User: The target is protein GrpE from the Parcubacteria group.

Target sequence: MTDDDKKLKNEAENEDITFETELDSDNAKDPVEMIKTLKEKLKISQKERQEYLEGWQRTKADFVNAKKHEEEERGEFVKFSKRELIKELLPTLDSFHTAFGNKEAWEKVDLNWRMGVQYIYSQLLGALEKHGITLIDPKVGEPFDPAKHASISTVPTANKAEDHTVQAVVQKGYALHGKILEPARVKIYEYRE

Starting antibody Fv: VH: QVELVQSGAEVKKPGESLKISCKGSGYTFEIYPMGWVRQAPGKGLEWMGIIFPVGSEIRYSPSFQGQVTISADKSISTAYLQWSSLKASDTAMYYCARISYGDRQFTYEYWGQGTLVTVSS VL: DIALTQPASVSGSPGQSITISCTGTSSDVGRYYGVSWYQQHPGKAPKLMIYEDSDRPSGVSNRFSGSKSGNTASLTISGLQAEDEADYYCSSFVYSTLTDVFGGGTKLTVL

The two are predicted to dock like this:
């Protein structure tokens, strides 16, 4: 199923710049004086046009020079401008993971429906990955990292070497361009004699 | 850049088991489905099946249902194709292939180099 | 069951155009996701040439074009070159089984 057609929008706003010529009623009665009056108004209009053109060219040059120095600082802003929107989508991703994780119920769902849901999830995650989202999904046995992980419970172990390592990932975490949006929620081993 | 690297060629006898691998790199493995394609010597391409690693959903071609096992280990970004008992007719080149990034169609843009499996007495 | 039928071989001279057909046994050919075309040189993995009936991936020459009418898809190669000599496969998604299928393949010989 393809995305809906994007409607054509973004018509440029029309700024109607009208230049009205007013004729002096005294001059309208004499063709020669009317021609003189129109020529003077044309000359003034041409001079004003030239002044606007020169101002526009100067402004454009200043804009080009300033834009070069600003682009690097704006790169960081653009990277993170969608942070709050993306954070609001994360519960939706978690709902997909919950549905897949309930294997007994999931496997009873009609085959075509399961396929469609998998496609929707892949499309959504693929779009997010394209915009800088990465998953935080630590391996079992990986050391717990409080910068990336949140411990929700502990599991006892008799093996001291396993102490404070990941036992299970309960919920995946997410980062945007390397910065944490949500930590991975994990169970960790806790050594007990 | 997306790369699929398959395990090396195999020479086996009928009745032996075999598991070949396809390791994906340069992308988030669990997001994208991975397909397997067979090509017998001198023959055409045959679609064998596909796996969605995130949900562990697997689909087989009717011709291969029950003949092979497709699996994946997302912790090492690897898909597998496995036989419990090889037959001489399993002699073929086996390719893994991944769906195109951002494209949901069953269109395989990225292919592994192939794994030649030879089954002979 | 959907089968994709291709001619076993086609041939052409350098500079000519040729067309390879791919005909399905039902109206489901390319119905949901279009038809894809793959090129395979001997000893090499297949390469995607056309997807969604007529779209080209980045890096594929515009000498390759695709179309579809009814349940028949066509790959057209214009300005034939020696390196076009290869096997060509069409592929379609089969909705009723949620699987893919490849055509039997067409060997293109450049004379």

Advisor: Nothing here comes from an assay; all structures and effects on binding are a model's predictions.

User: Numbering sequentially along each chain, characterise the effect of VH Y101K on binding.

Advisor: Unfavourable: binding is predicted to suffer. VH Tyr101, in CDR-H3, rests against Gly126 and Lys130 on a target helix. With lysine, the model finds no reliable pose. The substitution removes a ring and would put a positive charge near target Lys130, either of which could explain the loss. The starting design remains the current lead.

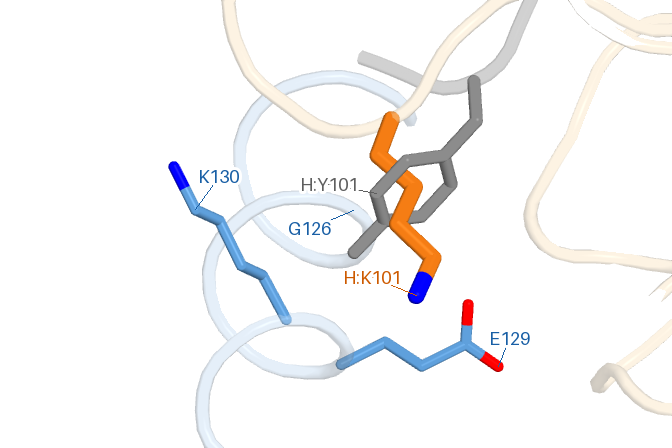
VH Y101K, with the old side chain in gray, the new one in orange, and target Gly126, Glu129 and Lys130 in blue. Here and below, any dashes link polar atoms that lie close in one sampled model; the text counts only contacts that most of the models share.

User: Is complex formation favoured or disfavoured by VH T28H?

Advisor: Neither; predicted binding is about the same. In CDR-H1, VH Thr28 hydrogen-bonds to target Glu129 through both backbone and side chain, and touches target Leu135. Histidine loses the side-chain bond but adds contact with target Thr134 and a bond to the Leu135 backbone, while VH Glu30 loses contact with that leucine. These changes seem to cancel, and threonine stays.

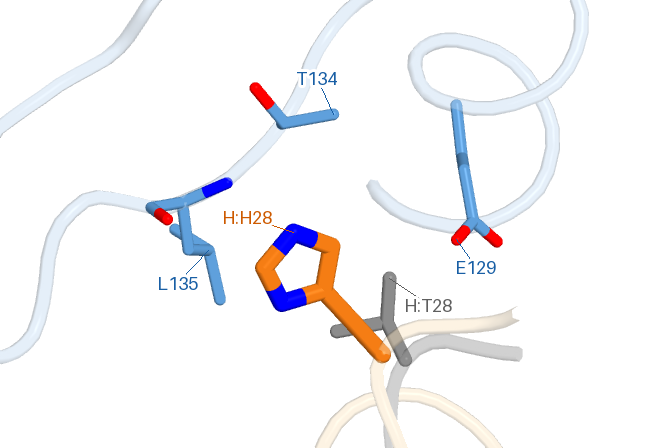
VH T28H beside target Glu129, Thr134 and Leu135.

User: If the binder carried VL F93R, would its binding get stronger?

Advisor: No, it is expected to weaken instead. VL Phe93, in CDR-L3, has no persistent contact with the target, and the variant cannot be placed with confidence, so contacts do not explain the result. The ring may support the antibody's own loops.

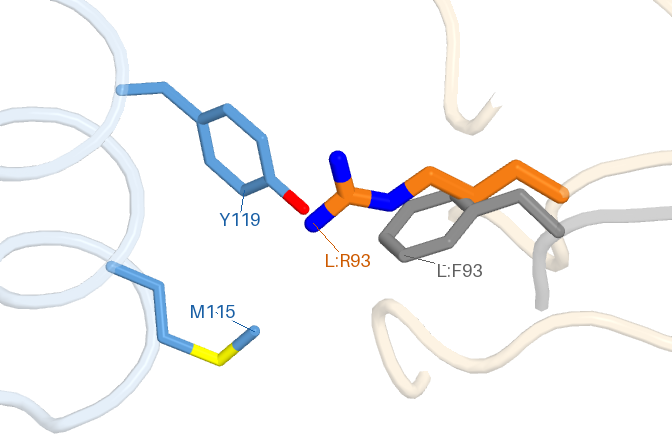
VL F93R with target Met115 and Tyr119.

User: Gain, loss or no change from VH Y32A?

Advisor: A predicted loss. VH Tyr32, in CDR-H1, hydrogen-bonds to target Glu129, which an alanine side chain cannot do. That is a plausible cause, although this variant has no dependable pose to check it against.

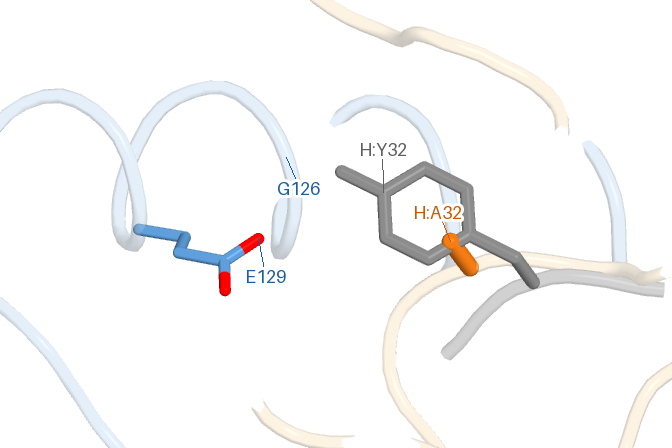
VH Y32A near target Gly126 and Glu129.

User: What happens to binding if we go with VL L98N?

Advisor: Very little; it is computed to be roughly unchanged. VL Leu98, in CDR-L3, lies against target Asn112 and Met115, and asparagine keeps only the methionine contact. The pose shifts, and VH Ser75 loses its backbone hydrogen bond to target Lys139. Leucine apparently offers little that asparagine cannot match. The current lead stands.

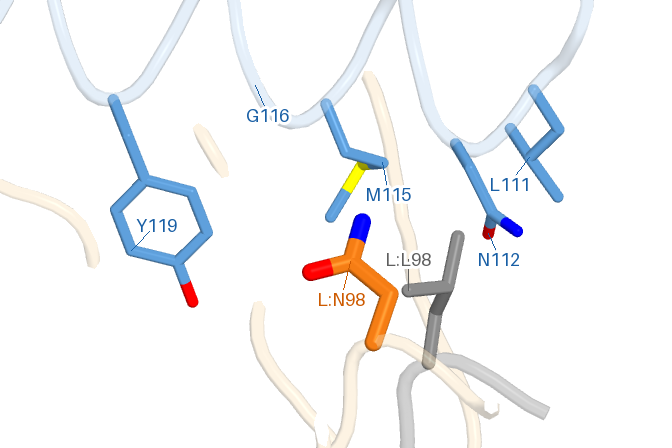
VL L98N with target Leu111, Asn112, Met115, Gly116 and Tyr119.

User: Would VL L98M be considered an affinity-maturing change?

Advisor: Yes, predicted affinity improves. VL Met98 keeps the contact with target Met115 and trades Asn112 for Gly116 and Tyr119, further along the helix. Hydrogen bonds also form from VH Gln105 to target Gln123 and from the VL Ser96 backbone to target Asn112, though the VH Ser75 bond is lost. A longer, flexible nonpolar side chain probably fits this surface better than branched leucine. This variant becomes the current lead.

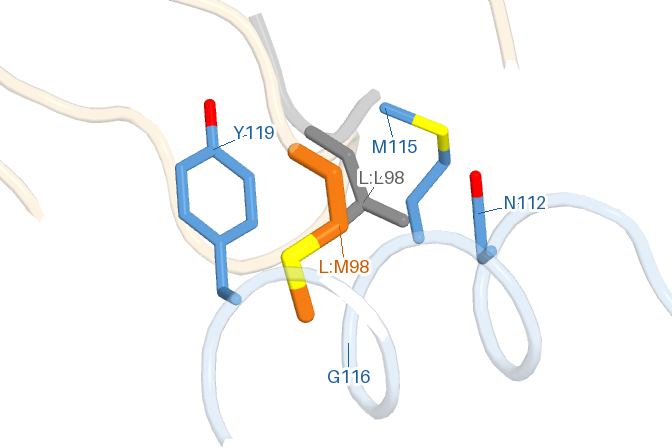
VL L98M, with the old binder laid onto the new pose, beside target Asn112, Met115, Gly116 and Tyr119.

User: How would you characterise the effect of VH I58T?

Advisor: Neutral: modelled binding is essentially unaltered. VH Ile58, in CDR-H2, only grazes target Leu111 and Met115, and threonine just brushes the latter. Neither appears to contribute much at the interface, and the substitution is not carried forward.

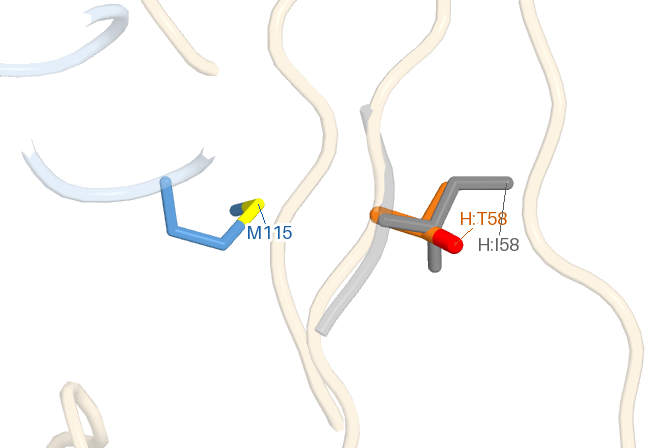
VH I58T near target Met115.

User: Does VH M98's light-chain counterpart, VL M98S, favour or disfavour complex formation?

Advisor: VL M98S disfavours it in the prediction, and only the VL chain changes here. Serine is probably too short and polar to cover target Met115, Gly116 and Tyr119 as methionine does, though no trustworthy pose emerges. Methionine, the longest side chain tried at this position, stays.

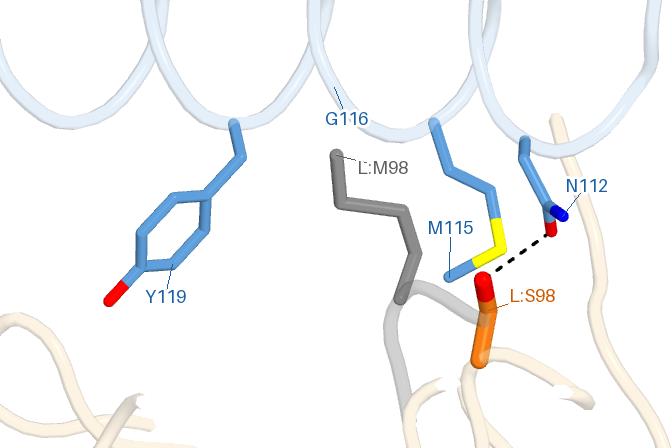
VL M98S with target Asn112, Met115, Gly116 and Tyr119.

User: Would binding get stronger with VH E30R?

Advisor: No, it is predicted to become far weaker. VH Glu30, in CDR-H1, touches target Leu135 and forms a salt bridge with target Lys172, despite the like charge of target Asp137 nearby. Arginine might seem a good partner for that aspartate, but the variant has no convincing pose. The likely reading is that pairing with the lysine matters more, and reversing the charge turns that attraction into repulsion.

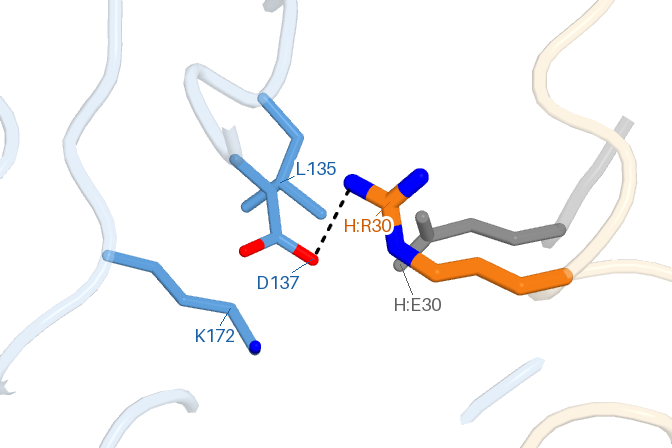
VH E30R beside target Leu135, Asp137 and Lys172.

User: Is VH R59H a gain, a loss or no change?

Advisor: No real change is predicted. In the current lead, VH Arg59 of CDR-H2 contacts target Leu111 and Met115 and hydrogen-bonds to target Asn112. Histidine retains only the methionine contact, and the VL Ser96 bond to target Asn112 disappears too. This suggests that bonds to that asparagine count for little. Arginine is kept.

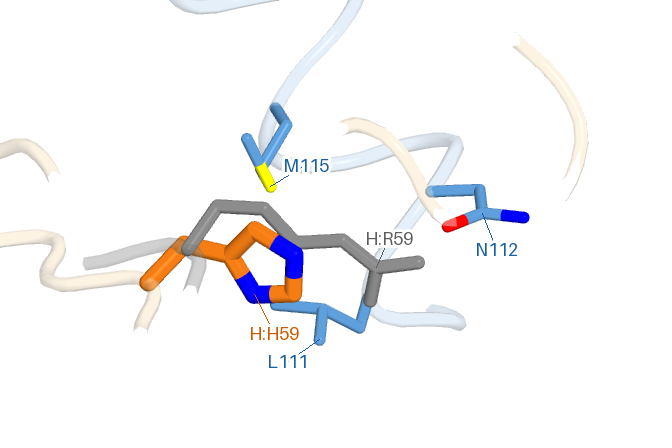
VH R59H with target Leu111, Asn112 and Met115.

User: What happens to binding with VH I31K?

Advisor: It gets much weaker in the model. VH Ile31, in CDR-H1, nestles against target Leu125 and Glu129, and its backbone hydrogen-bonds to target Ser122. Lysine yields no reliable pose, even with a glutamate nearby to pair with. Placing a charge against the leucine probably costs more than such pairing could return.

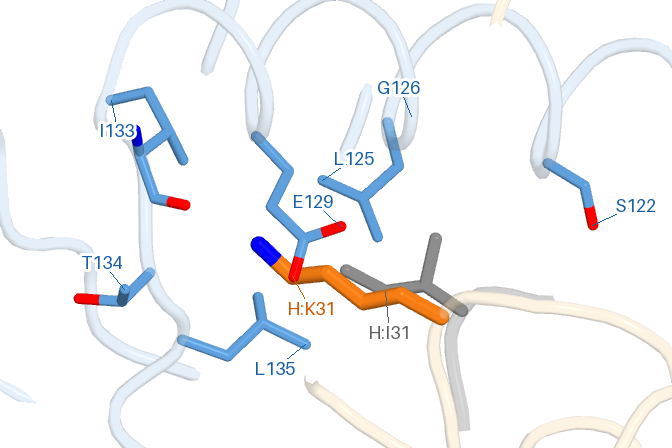
VH I31K, laid onto the earlier design's pose, with target Ser122, Leu125, Glu129 and neighbouring residues.

User: Would VH E57D count as affinity-maturing?

Advisor: Yes, it is expected to raise affinity. VH Glu57, in CDR-H2, forms a salt bridge with target Arg114, hydrogen-bonds to target Trp106 and touches target Gln118. Aspartate keeps these and adds a hydrogen bond to that glutamine and contact with target Leu111. The backbones of VH Gly55 and VH Ser75 gain bonds to target Gln118 and Lys139, respectively, and VH Lys74 no longer sits close to target Lys172, though the VL Ser96 bond is lost. The same charge on a shorter side chain seems to seat the loop more snugly. This variant, which retains VL L98M, becomes the current lead.

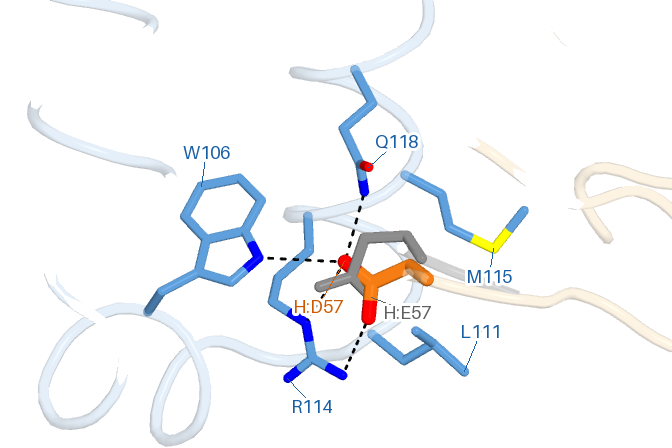
VH E57D among target Trp106, Leu111, Arg114, Met115 and Gln118.

User: Characterise the effect of VH Y32A on this current lead.

Advisor: Unfavourable again: predicted binding suffers. Here VH Tyr32 lies against target Gly126 and Glu129 and hydrogen-bonds to the latter, whereas alanine only skims target Ser122. VH Tyr101 picks up the glycine contact and the glutamate bond, and VL Met98 gains contact with target Asn112, but this apparently cannot make up for the missing tyrosine.

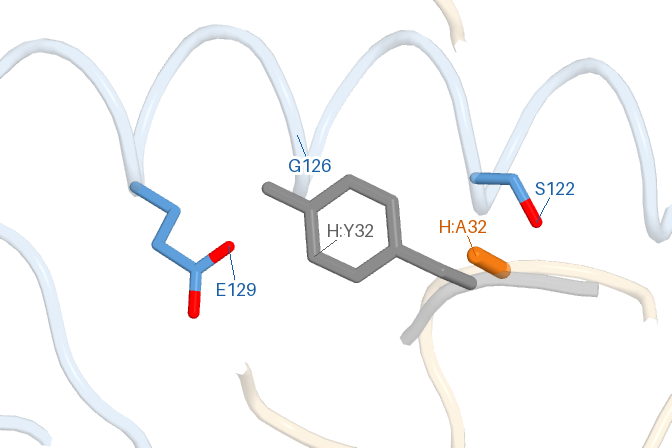
VH Y32A with target Ser122, Gly126 and Glu129.

User: Is complex formation favoured or disfavoured by VH G55T?

Advisor: Strongly favoured, according to the prediction. VH Gly55, in CDR-H2, offers only a backbone hydrogen bond to target Gln118. Threonine bonds to that residue through its side chain and presses against target Phe100, Trp106 and Gln118. Its methyl group plausibly suits the aromatic rings while its hydroxyl suits the amide. VH Arg59 and VH Tyr101 also gain contact with target Leu111 and Gly126, respectively, although VH Lys74 is again near target Lys172. This variant is now the current lead.

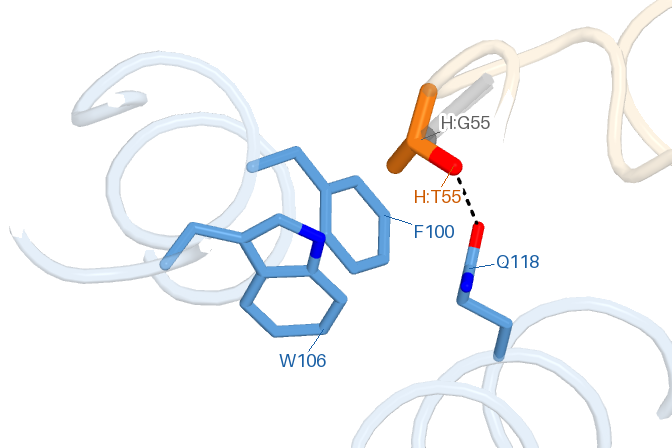
VH G55T beside target Phe100, Trp106 and Gln118.

User: If the binder carried VH F52Q, would it bind more strongly?

Advisor: No, modelled binding weakens. VH Phe52, in CDR-H2, spans target Met115, Gln118 and Tyr119. Glutamine keeps the first two but loses the tyrosine, and VH Arg59 loses contact with target Met115. A polar amide seems a poor replacement for the ring on this largely nonpolar patch.

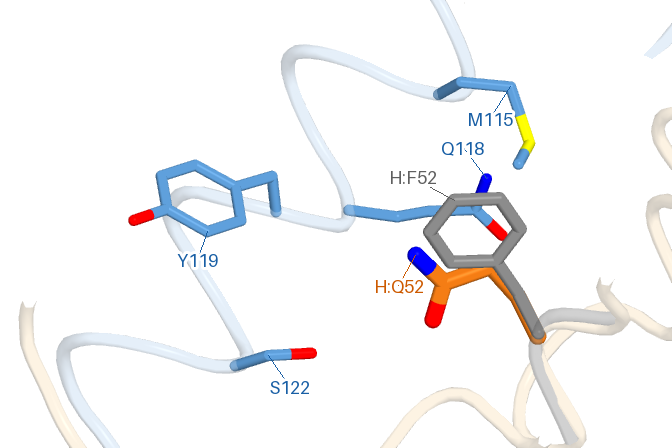
VH F52Q with target Met115, Gln118, Tyr119 and Ser122.

User: Gain, loss or no change from VH F52W?

Advisor: A computed loss. Tryptophan touches the same three target residues as phenylalanine, but contacts vanish elsewhere: VH Pro33 with target Tyr119, VH Asp57 with target Leu111, and the VH Gly102 backbone bond to target Gln123. The larger ring may nudge other residues out of place. Taken with the glutamine variant, this suggests that both size and nonpolar character matter, and phenylalanine stays.

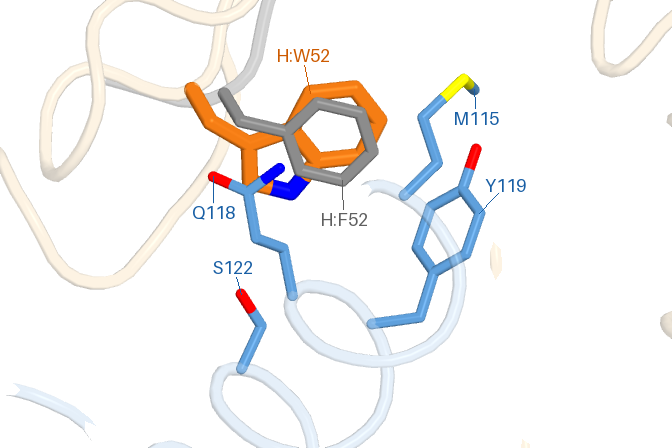
VH F52W with target Met115, Gln118, Tyr119 and Ser122.

User: Which design ranks highest overall?

Advisor: The one carrying VH G55T/E57D and VL L98M. It is predicted to bind far better than the starting design, and its interface is modelled with confidence.

Its sequence: VH: QVELVQSGAEVKKPGESLKISCKGSGYTFEIYPMGWVRQAPGKGLEWMGIIFPVTSDIRYSPSFQGQVTISADKSISTAYLQWSSLKASDTAMYYCARISYGDRQFTYEYWGQGTLVTVSS VL: DIALTQPASVSGSPGQSITISCTGTSSDVGRYYGVSWYQQHPGKAPKLMIYEDSDRPSGVSNRFSGSKSGNTASLTISGLQAEDEADYYCSSFVYSTMTDVFGGGTKLTVL

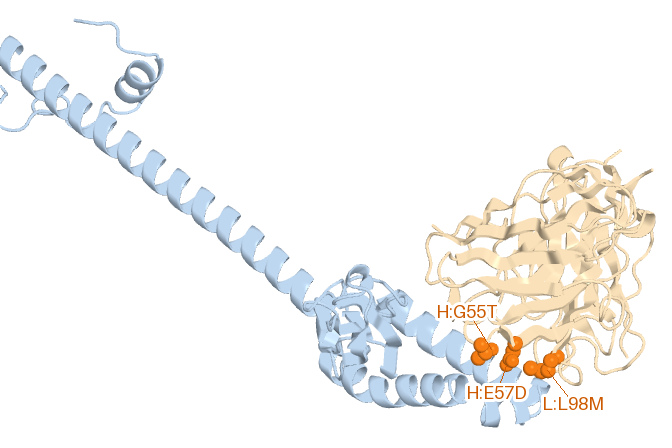
The whole final complex, with the target in pale blue, the binder in pale orange and the side chains that differ from the start as orange spheres.

User: What does this target want from a binder?

Advisor: The predictions favour a close fit along its helical surface. In CDR-H2, that means threonine at VH 55 against target Phe100, Trp106 and Gln118, a short acid at VH 57 paired with target Arg114, and phenylalanine at VH 52 over target Met115 and Tyr119. A long, flexible nonpolar side chain at VL 98 covers those last two residues as well.

Further along, they favour an acid at VH 30 near target Lys172, a hydrophobic residue at VH 31 against target Leu125, and tyrosines at VH 32 and VH 101 around target Glu129 and Gly126. VH 28, 58 and 59 tolerate the substitutions tried, without predicted benefit.

They disfavour positive charges at VH 30, 31 and 101 or in place of VL Phe93, very small side chains at VH 32 or VL 98, and either a polar amide or a bulkier ring at VH 52.